# A two-helix minibinder on a HEPN domain protein

The surface we want to cover is mostly helical, with polar and charged side chains around a few hydrophobic patches, and it takes in a loop and the N-terminus. It belongs to our target, a HEPN domain-containing protein from Mesorhizobium.

Target sequence: MKSEPPSLSEYDGMLGGARKNLTDAQKGLDPDSQFTLLYGAAHRLALAALRREGYRSDNRTSVFQALVHTVGTDKADIQIFLKAHNERNLSEYEGHTDIDAKLLANLIECTTRLEVSVGKLEPPEDDE

Starting binder, 63 residues: SKAKKFFFALAEQLIISIKIQIKEYLNSEDKSEKALKRLIFVIENVIKENGKDMEDLIKEILQ

Backbone model:
């Protein structure tokens, strides 16, 4: 996790992309497609909050864990995001995509709460 | 310092994540080789991902 100046255009793009994914996930998709969009939205929101603080990480586990400070996200919600990340990695490792329905329902709720919380943050100023 | 806050956040969440994964395995009825390999895979990935980022933060803290 390394220091990097924030960017308003990057931040706005991440929020816009995450909000589109969250909206699209609610269009009657199959569970695997819903999971992919919700997980992608959650990651973009968490990364946007980290980037707002002037840090970057390529490690999605770390990006979700930082939510306790970047957003103040509840630890229980953070564990749902981490469980989703672990299930995505396991699915790629094992070559199949059986998504637990309870995890998907929790991910919908947690990602919706995260979008609301990140939306309340003051956007970063451009550094320069 | 922001680097200190992030370092301790990662360290605390790493401990929580590992405890949860171990508890879920021990409380499960599934003790197959596949279940054990999934547990090991998840723990290894979390340690690897956190270790790199925590190392970067330590370097910033100590400079």
């Amino acid at each position: 996790m390394k220091s990097e100046p924030p960017s308003l255009s990057e931040y706005d793009g991440m929020l816009g992309g995450a909000r589109k994914n969250l909206t699209d996930a609610q269009k009657g998709l199959d569970p695997d497609s819903q999971f992919t969009l919700l997980y992608g939205a959650a990651h973009r929101l968490a990364l946007a909050a980290l980037r707002r603080e002037g840090y970057r990480s390529d490690n999605r586990t770390s990006v979700f864990q930082a939510l306790v400070h970047t957003v103040g996200t509840d630890k229980a919600d953070i564990q749902i995001f981490l469980k989703a990340h672990n299930e995505r990695n396991l699915s790629e490792y094992e070559g199949h995509t059986d998504i637990d329905a309870k995890l998907l329902a929790n991910l919908i709720e947690c990602t919706t709460r995260l979008e609301v919380s990140v939306g309340k943050l003051e956007p970063p100023e451009d550094d320069e | 310092s922001k680097a200190k806050k992030f370092f301790f956040a990662l360290a605390e969440q790493l401990i929580i994540s590992i405890k949860i994964q171990i508890k879920e395995y021990l409380n499960s009825e599934d003790k197959s080789e596949k279940a054990l390999k999934r547990l090991i895979f998840v723990i290894e990935n979390v340690i690897k991902e956190n270790g790199k980022d925590m190392e970067d933060l330590i370097k910033e803290i100590l400079q």

Every structure and binding effect here is a computed estimate that only experiments could confirm. Each round makes mutations in the working design, meaning the best so far, and is judged against it.

## Round 1: F6->Y/E12->Q

With F6->Y/E12->Q, predicted binding is essentially unchanged. Both sit on the binder's first helix. Tyrosine occupies much the same patch as phenylalanine, against target M1, Y55, A66 and T70, while glutamine gives up a salt bridge to target K75. We keep the starting design.

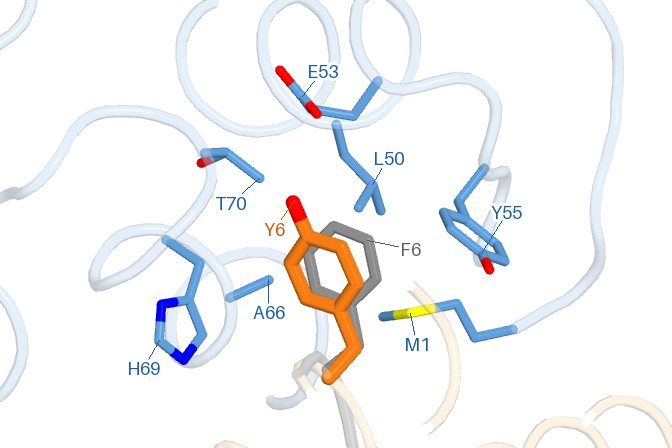
F6->Y beside target M1, Y55, A66 and H69, with the old side chain gray, the new one orange and target residues blue. The close-ups each come from a single predicted structure, whose polar contacts are dashed; some don't hold up in repeat predictions, and the text doesn't count them.

## Round 2: K5->R/E49->Y

K5->R/E49->Y ranks worse. Arginine stays beside target H69. On the second helix, binder E49 hydrogen-bonds to target T61 and H85, and tyrosine loses those bonds. A bulky ring is probably a poor substitute for a carboxylate that can accept several at once.

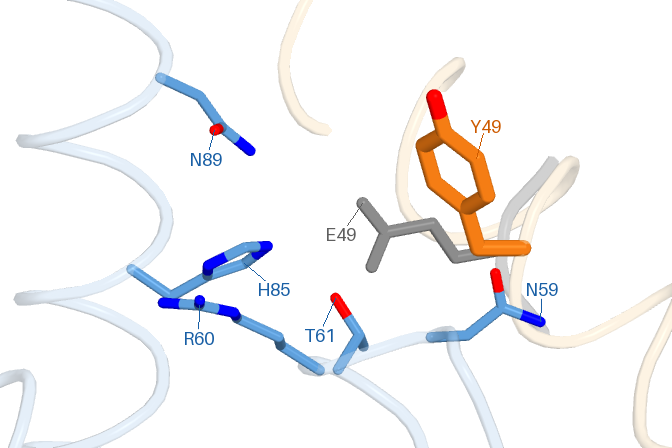
E49->Y with target N59, T61 and H85.

## Round 3: F6->Q/Q13->W/L57->S

F6->Q/Q13->W/L57->S sharply reduces predicted binding. The variant cannot be placed reliably, so we reason from the old contacts. Binder F6 and L57 both cover target M1 and Y55, and polar replacements plausibly weaken that hydrophobic contact. Tryptophan may also crowd target Q65.

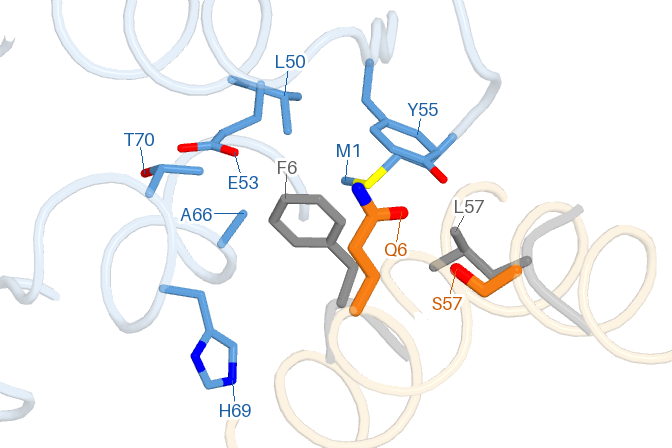
F6->Q/L57->S laid onto the earlier design's pose, near target M1, L50 and Y55.

## Round 4: L10->V/E49->F

L10->V/E49->F ranks far worse. The shorter valine hardly reaches target M1 and S62, where leucine sits snugly. Phenylalanine, like tyrosine before it, forfeits the hydrogen bonds to target T61 and H85. Both losses may contribute.

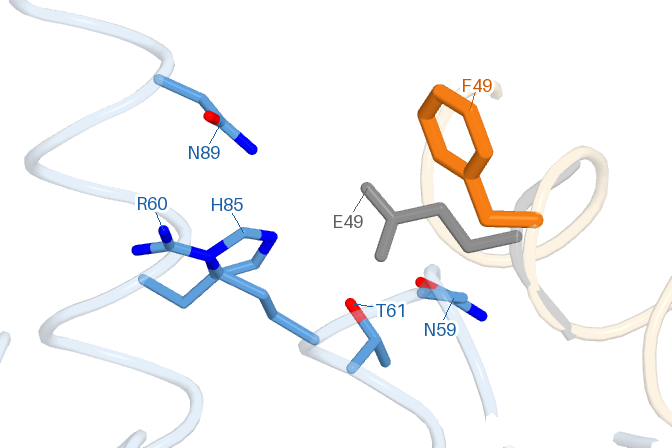
E49->F with target N59, T61 and H85.

## Round 5: A3->I/L14->P/V42->M

Predicted binding is greatly reduced by A3->I/L14->P/V42->M. Isoleucine gains contact with target Y55, while methionine keeps target N86 but loses L90. Binder position 14 only grazes the target either way, but proline lacks the backbone hydrogen a helix needs and may destabilize the first helix.

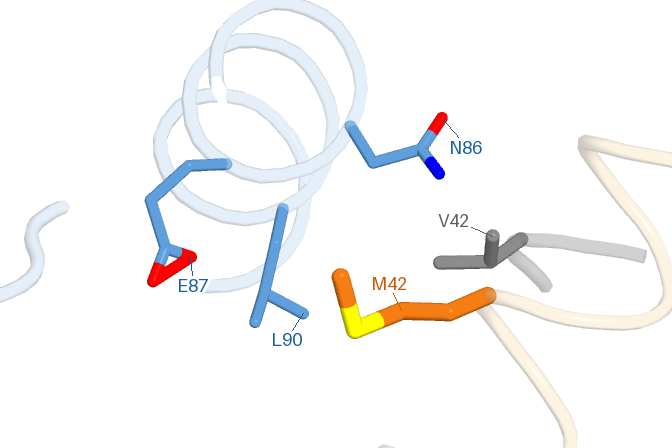
V42->M beside target N86, E87 and L90.

## Round 6: Q13->E/D53->N

Q13->E/D53->N ranks far worse, and no trustworthy complex emerges. In the working design, binder D53 hydrogen-bonds to target S57, N59, S62 and the backbone of M1. That network may need a carboxylate, although a new charge near target Q65 and Q79 could also be responsible.

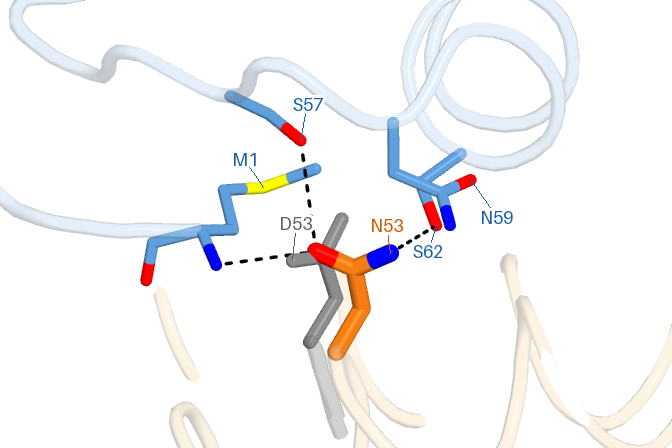
D53->N among target M1, S57, N59 and S62.

## Round 7: F6->L/I20->F

F6->L/I20->F leaves predicted binding about the same. Leucine retains target M1, L50 and Y55, and phenylalanine rests on target Q79 as isoleucine does. Binder position 6 apparently can do without an aromatic ring. Neither mutation is kept from this round.

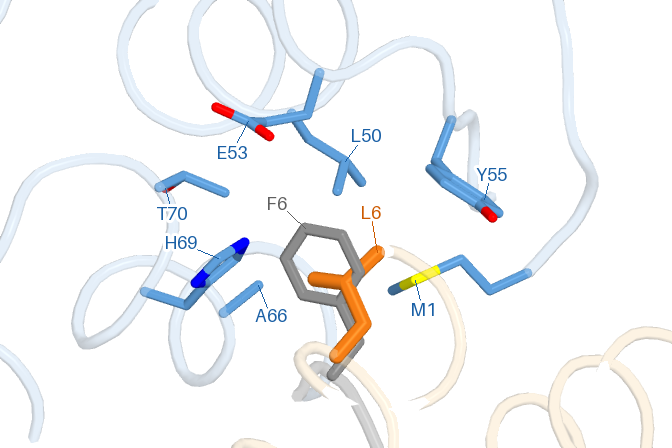
F6->L with target M1, L50, Y55 and H69.

## Round 8: E12->D/E60->F

With E12->D/E60->F, predicted binding is reduced. Aspartate preserves the salt bridge to target K75. Phenylalanine spreads over target M1, K2, S3 and Y55, but cannot make glutamate's hydrogen bond to that tyrosine. The extra contact may not repay the lost bond.

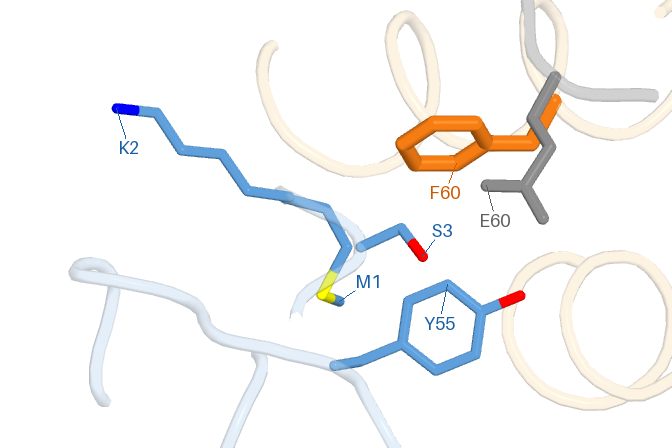
E60->F with target M1, K2, S3 and Y55.

## Round 9: D56->N/E60->I

D56->N/E60->I ranks worse. The original acids hydrogen-bond to the target's M1 backbone and to its Y55, whereas their replacements scarcely reach the surface. Removing negative charge near the target's positive N-terminus and K2 may add to the cost.

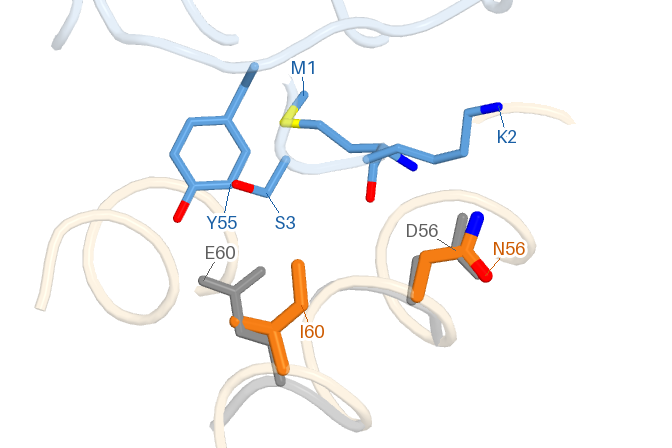
D56->N/E60->I near target M1, K2, S3 and Y55.

## Round 10: A3->L/L10->Y/D56->W

A3->L/L10->Y/D56->W reduces predicted binding. Leucine meets target Y55, tyrosine trades target M1 for Q65 and A66, and tryptophan keeps the bond to the target's M1 backbone. Binder Q13 loses its bond to target Q79. These mixed changes offer no clear explanation.

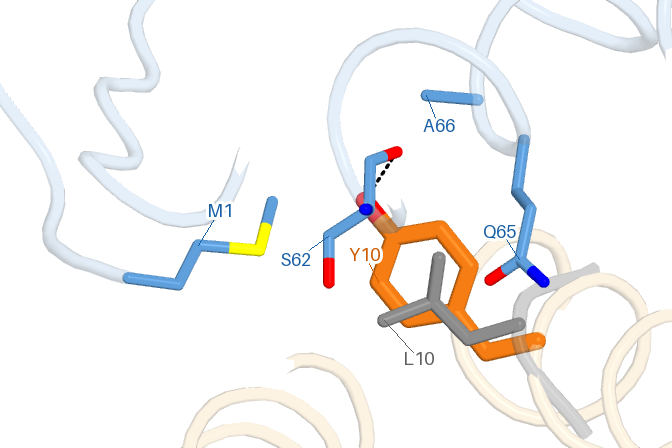
L10->Y with target M1, S62, Q65 and A66.

## Round 11: R38->E/D56->K

R38->E/D56->K ranks far worse. Binder R38 forms salt bridges with target E87 and E94, and glutamate loses both. Lysine gives up aspartate's hold on target M1 and K2. Each reversal brings like charges together, so repulsion is a likely cause.

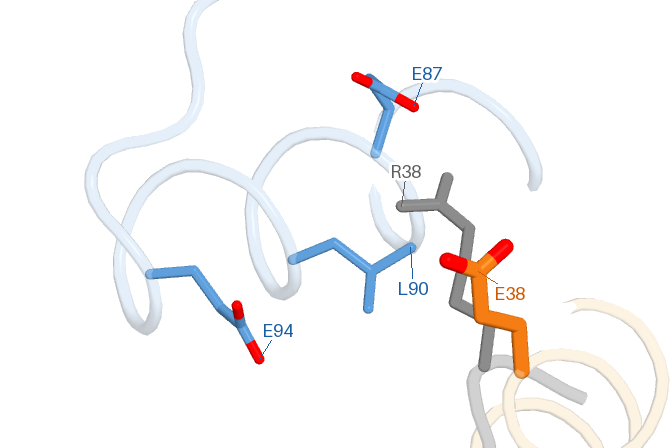
R38->E with target E87, L90 and E94.

## Round 12: K2->R/F6->E

Predicted binding is much reduced with K2->R/F6->E. Arginine preserves lysine's salt bridge to target E53, so suspicion falls on the glutamate. It hydrogen-bonds to target H69 but leaves M1, L50, A66 and T70, a largely nonpolar patch that probably accommodates charge poorly.

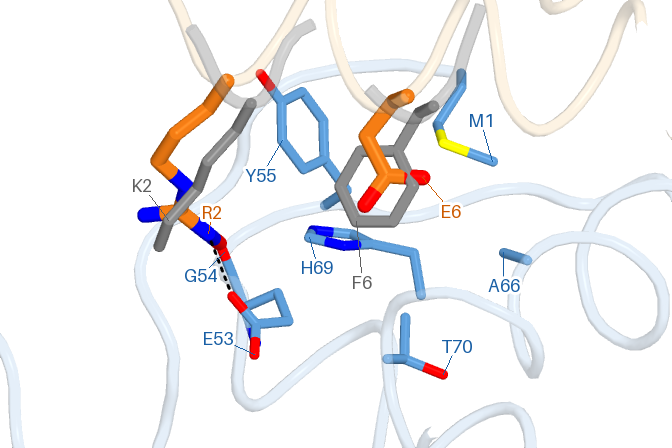
K2->R/F6->E near target M1, E53, Y55 and H69.

## Round 13: F6->W/Q13->M

With F6->W/Q13->M, predicted binding is improved. Tryptophan covers most of phenylalanine's patch and reaches target H69. Methionine lies along target Q65 without glutamine's bond to Q79, and binder S17 now bonds to target Q65. Broader nonpolar contact may help, though we cannot divide the credit. Both mutations enter the working design.

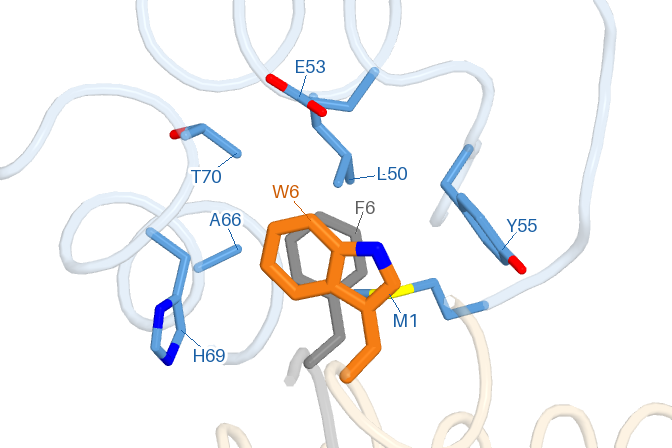
F6->W with target M1, Y55, A66 and H69.

## Round 14: L10->E/S17->T

L10->E/S17->T ranks far worse than this new working design. Glutamate hydrogen-bonds to target S62 and threonine adds a bond to target Q79, but leucine's contact with target M1 disappears. Stripping water from a charged group probably costs more than the new bonds return.

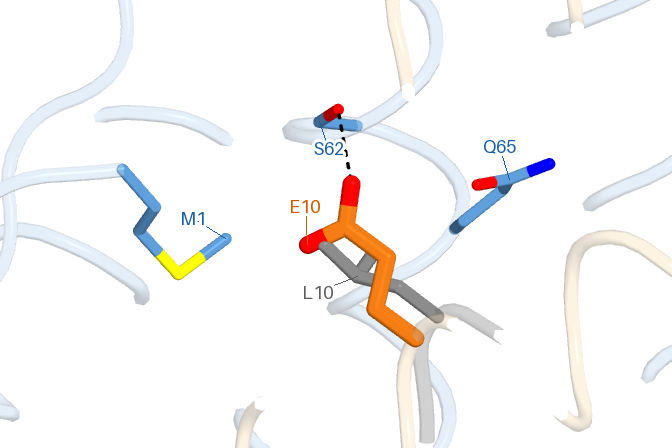
L10->E beside target M1, S62 and Q65.

## Round 15: L57->F/E60->I

L57->F/E60->I greatly reduces predicted binding. Phenylalanine still touches target M1 and Y55, but isoleucine loses the hydrogen bond to the latter. Binder W6 and L10 also lose target M1, suggesting that the larger ring disturbs the cluster around that methionine.

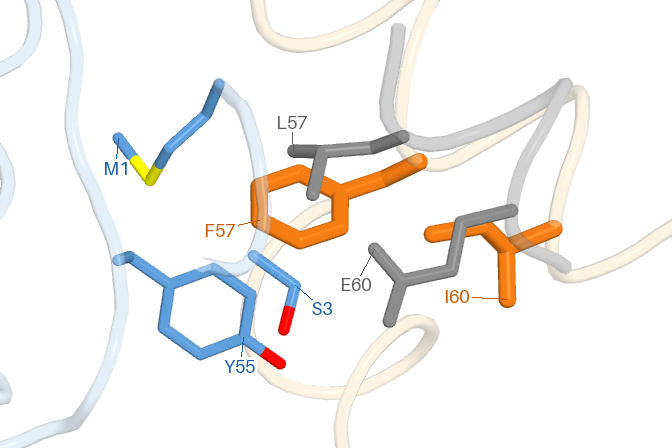
L57->F/E60->I with target M1, S3 and Y55.

## Round 16: I16->E/I20->N/V42->L

I16->E/I20->N/V42->L ranks worse. Binder position 16 stays peripheral, asparagine swaps nonpolar contact with target Q79 for a hydrogen bond, and leucine keeps target N86 and L90. Nearby, binder R38 loses its bridge to target E87, but the contacts single out no cause.

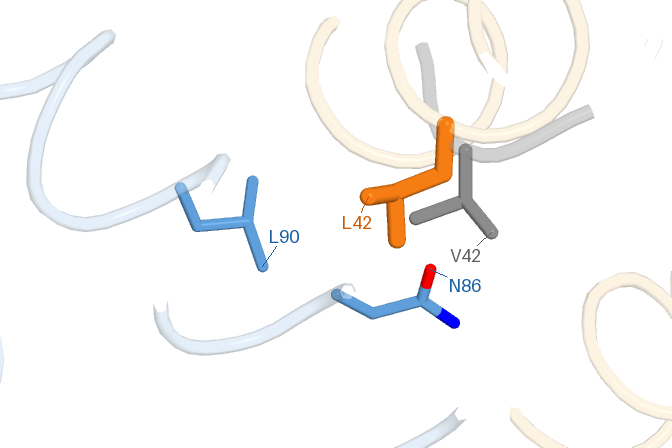
V42->L beside target N86 and L90.

## Round 17: Q21->N/K52->E

Q21->N/K52->E ranks better. Binder position 21 only brushes target N86, before and after. Glutamate makes a hydrogen bond to target N59 that lysine lacks, and its charge may better suit the neighborhood of target K2. We carry both forward.

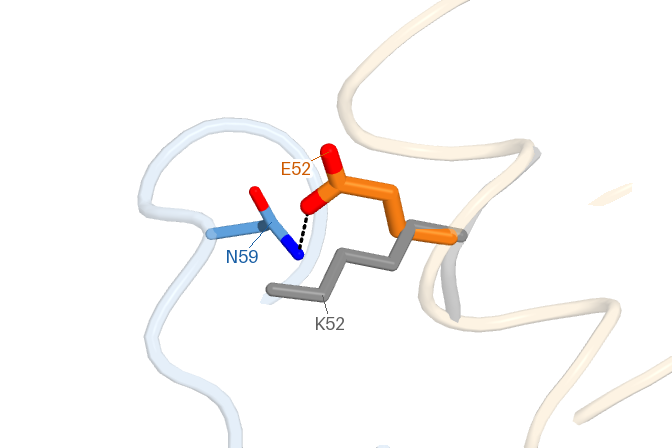
K52->E with target N59.

## Round 18: E12->D/E24->D

Predicted binding is effectively unchanged by E12->D/E24->D. Binder position 12 loses an already marginal contact with target K75, and position 24 bridges to target K83 with either acid. Side-chain length seems to matter little here, and the working design stands.

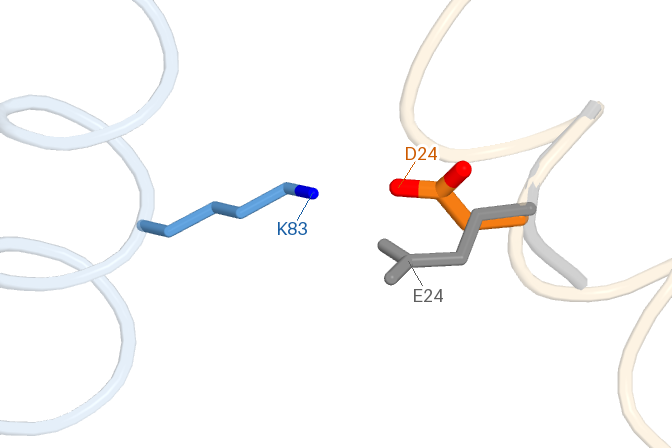
E24->D with target K83.

## Round 19: W6->L/V46->E/N50->T

W6->L/V46->E/N50->T improves predicted binding. Leucine covers less than tryptophan but holds target M1, L50, Y55 and H69. Glutamate keeps valine's contact with target T61 and adds a hydrogen bond to target N86. Threonine drops asparagine's bond to target S62 and settles against Q65, still hydrogen-bonded to it.

Binder L10 also reaches target Q65 and A66, so a closer overall fit may explain the gain. All three mutations are kept, with their separate contributions unknown.

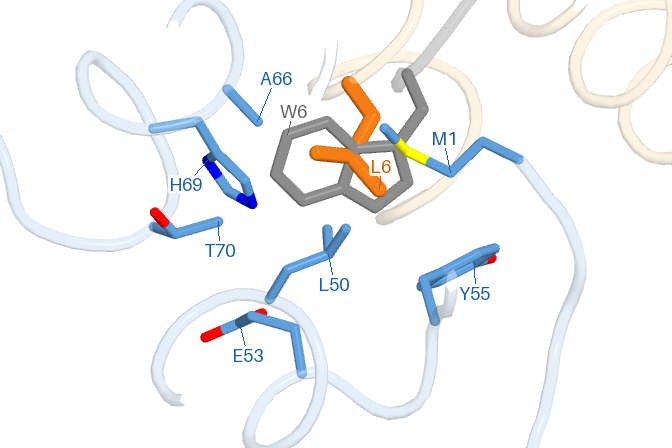
W6->L with target M1, L50, Y55 and H69.

## What this target wants

The design from round 19 is the best overall and ranks far better than the start, from which it differs by F6->L/Q13->M/Q21->N/V46->E/N50->T/K52->E.

Final sequence: SKAKKLFFALAEMLIISIKINIKEYLNSEDKSEKALKRLIFVIENEIKETGEDMEDLIKEILQ

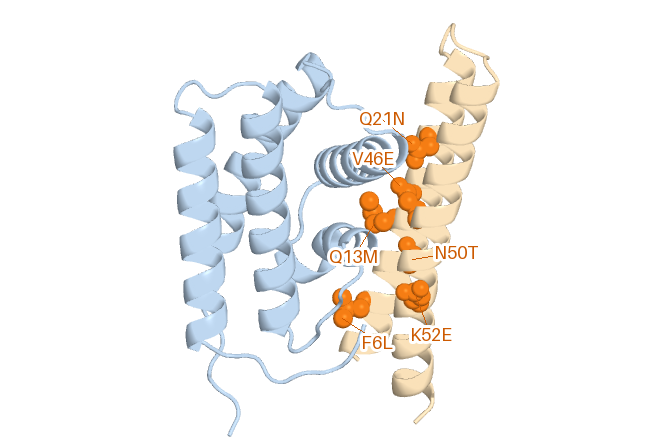
The final complex, with the target pale blue, the binder pale orange and side chains that differ from the start as orange spheres.

The predictions favor a hydrophobic cluster around target M1 and Y55, built from binder positions 6, 10 and 57. Position 6 accepts leucine or an aromatic ring, while 10 and 57 fare best as leucine among the residues tried. Binder M13 extends the nonpolar contact to target V68 and I78.

On the second helix, they favor acids: binder E49 for target T61 and H85, D53 for target S57, N59 and S62, D56 for the target's N-terminus, and E60 for target Y55. Binder E46, T50 and E52 also supply hydrogen bonds. At the other end the preferred charge flips, with binder R38 facing target E94, beside binder F41 and V42 on target L90.

Because the mutations come in groups, each preference is an inference. Still, the predictions argue against charge at binder positions 6 and 10, rings at 49, hydrophobic residues at 60, charge reversal at 38 and 56, and proline within a helix.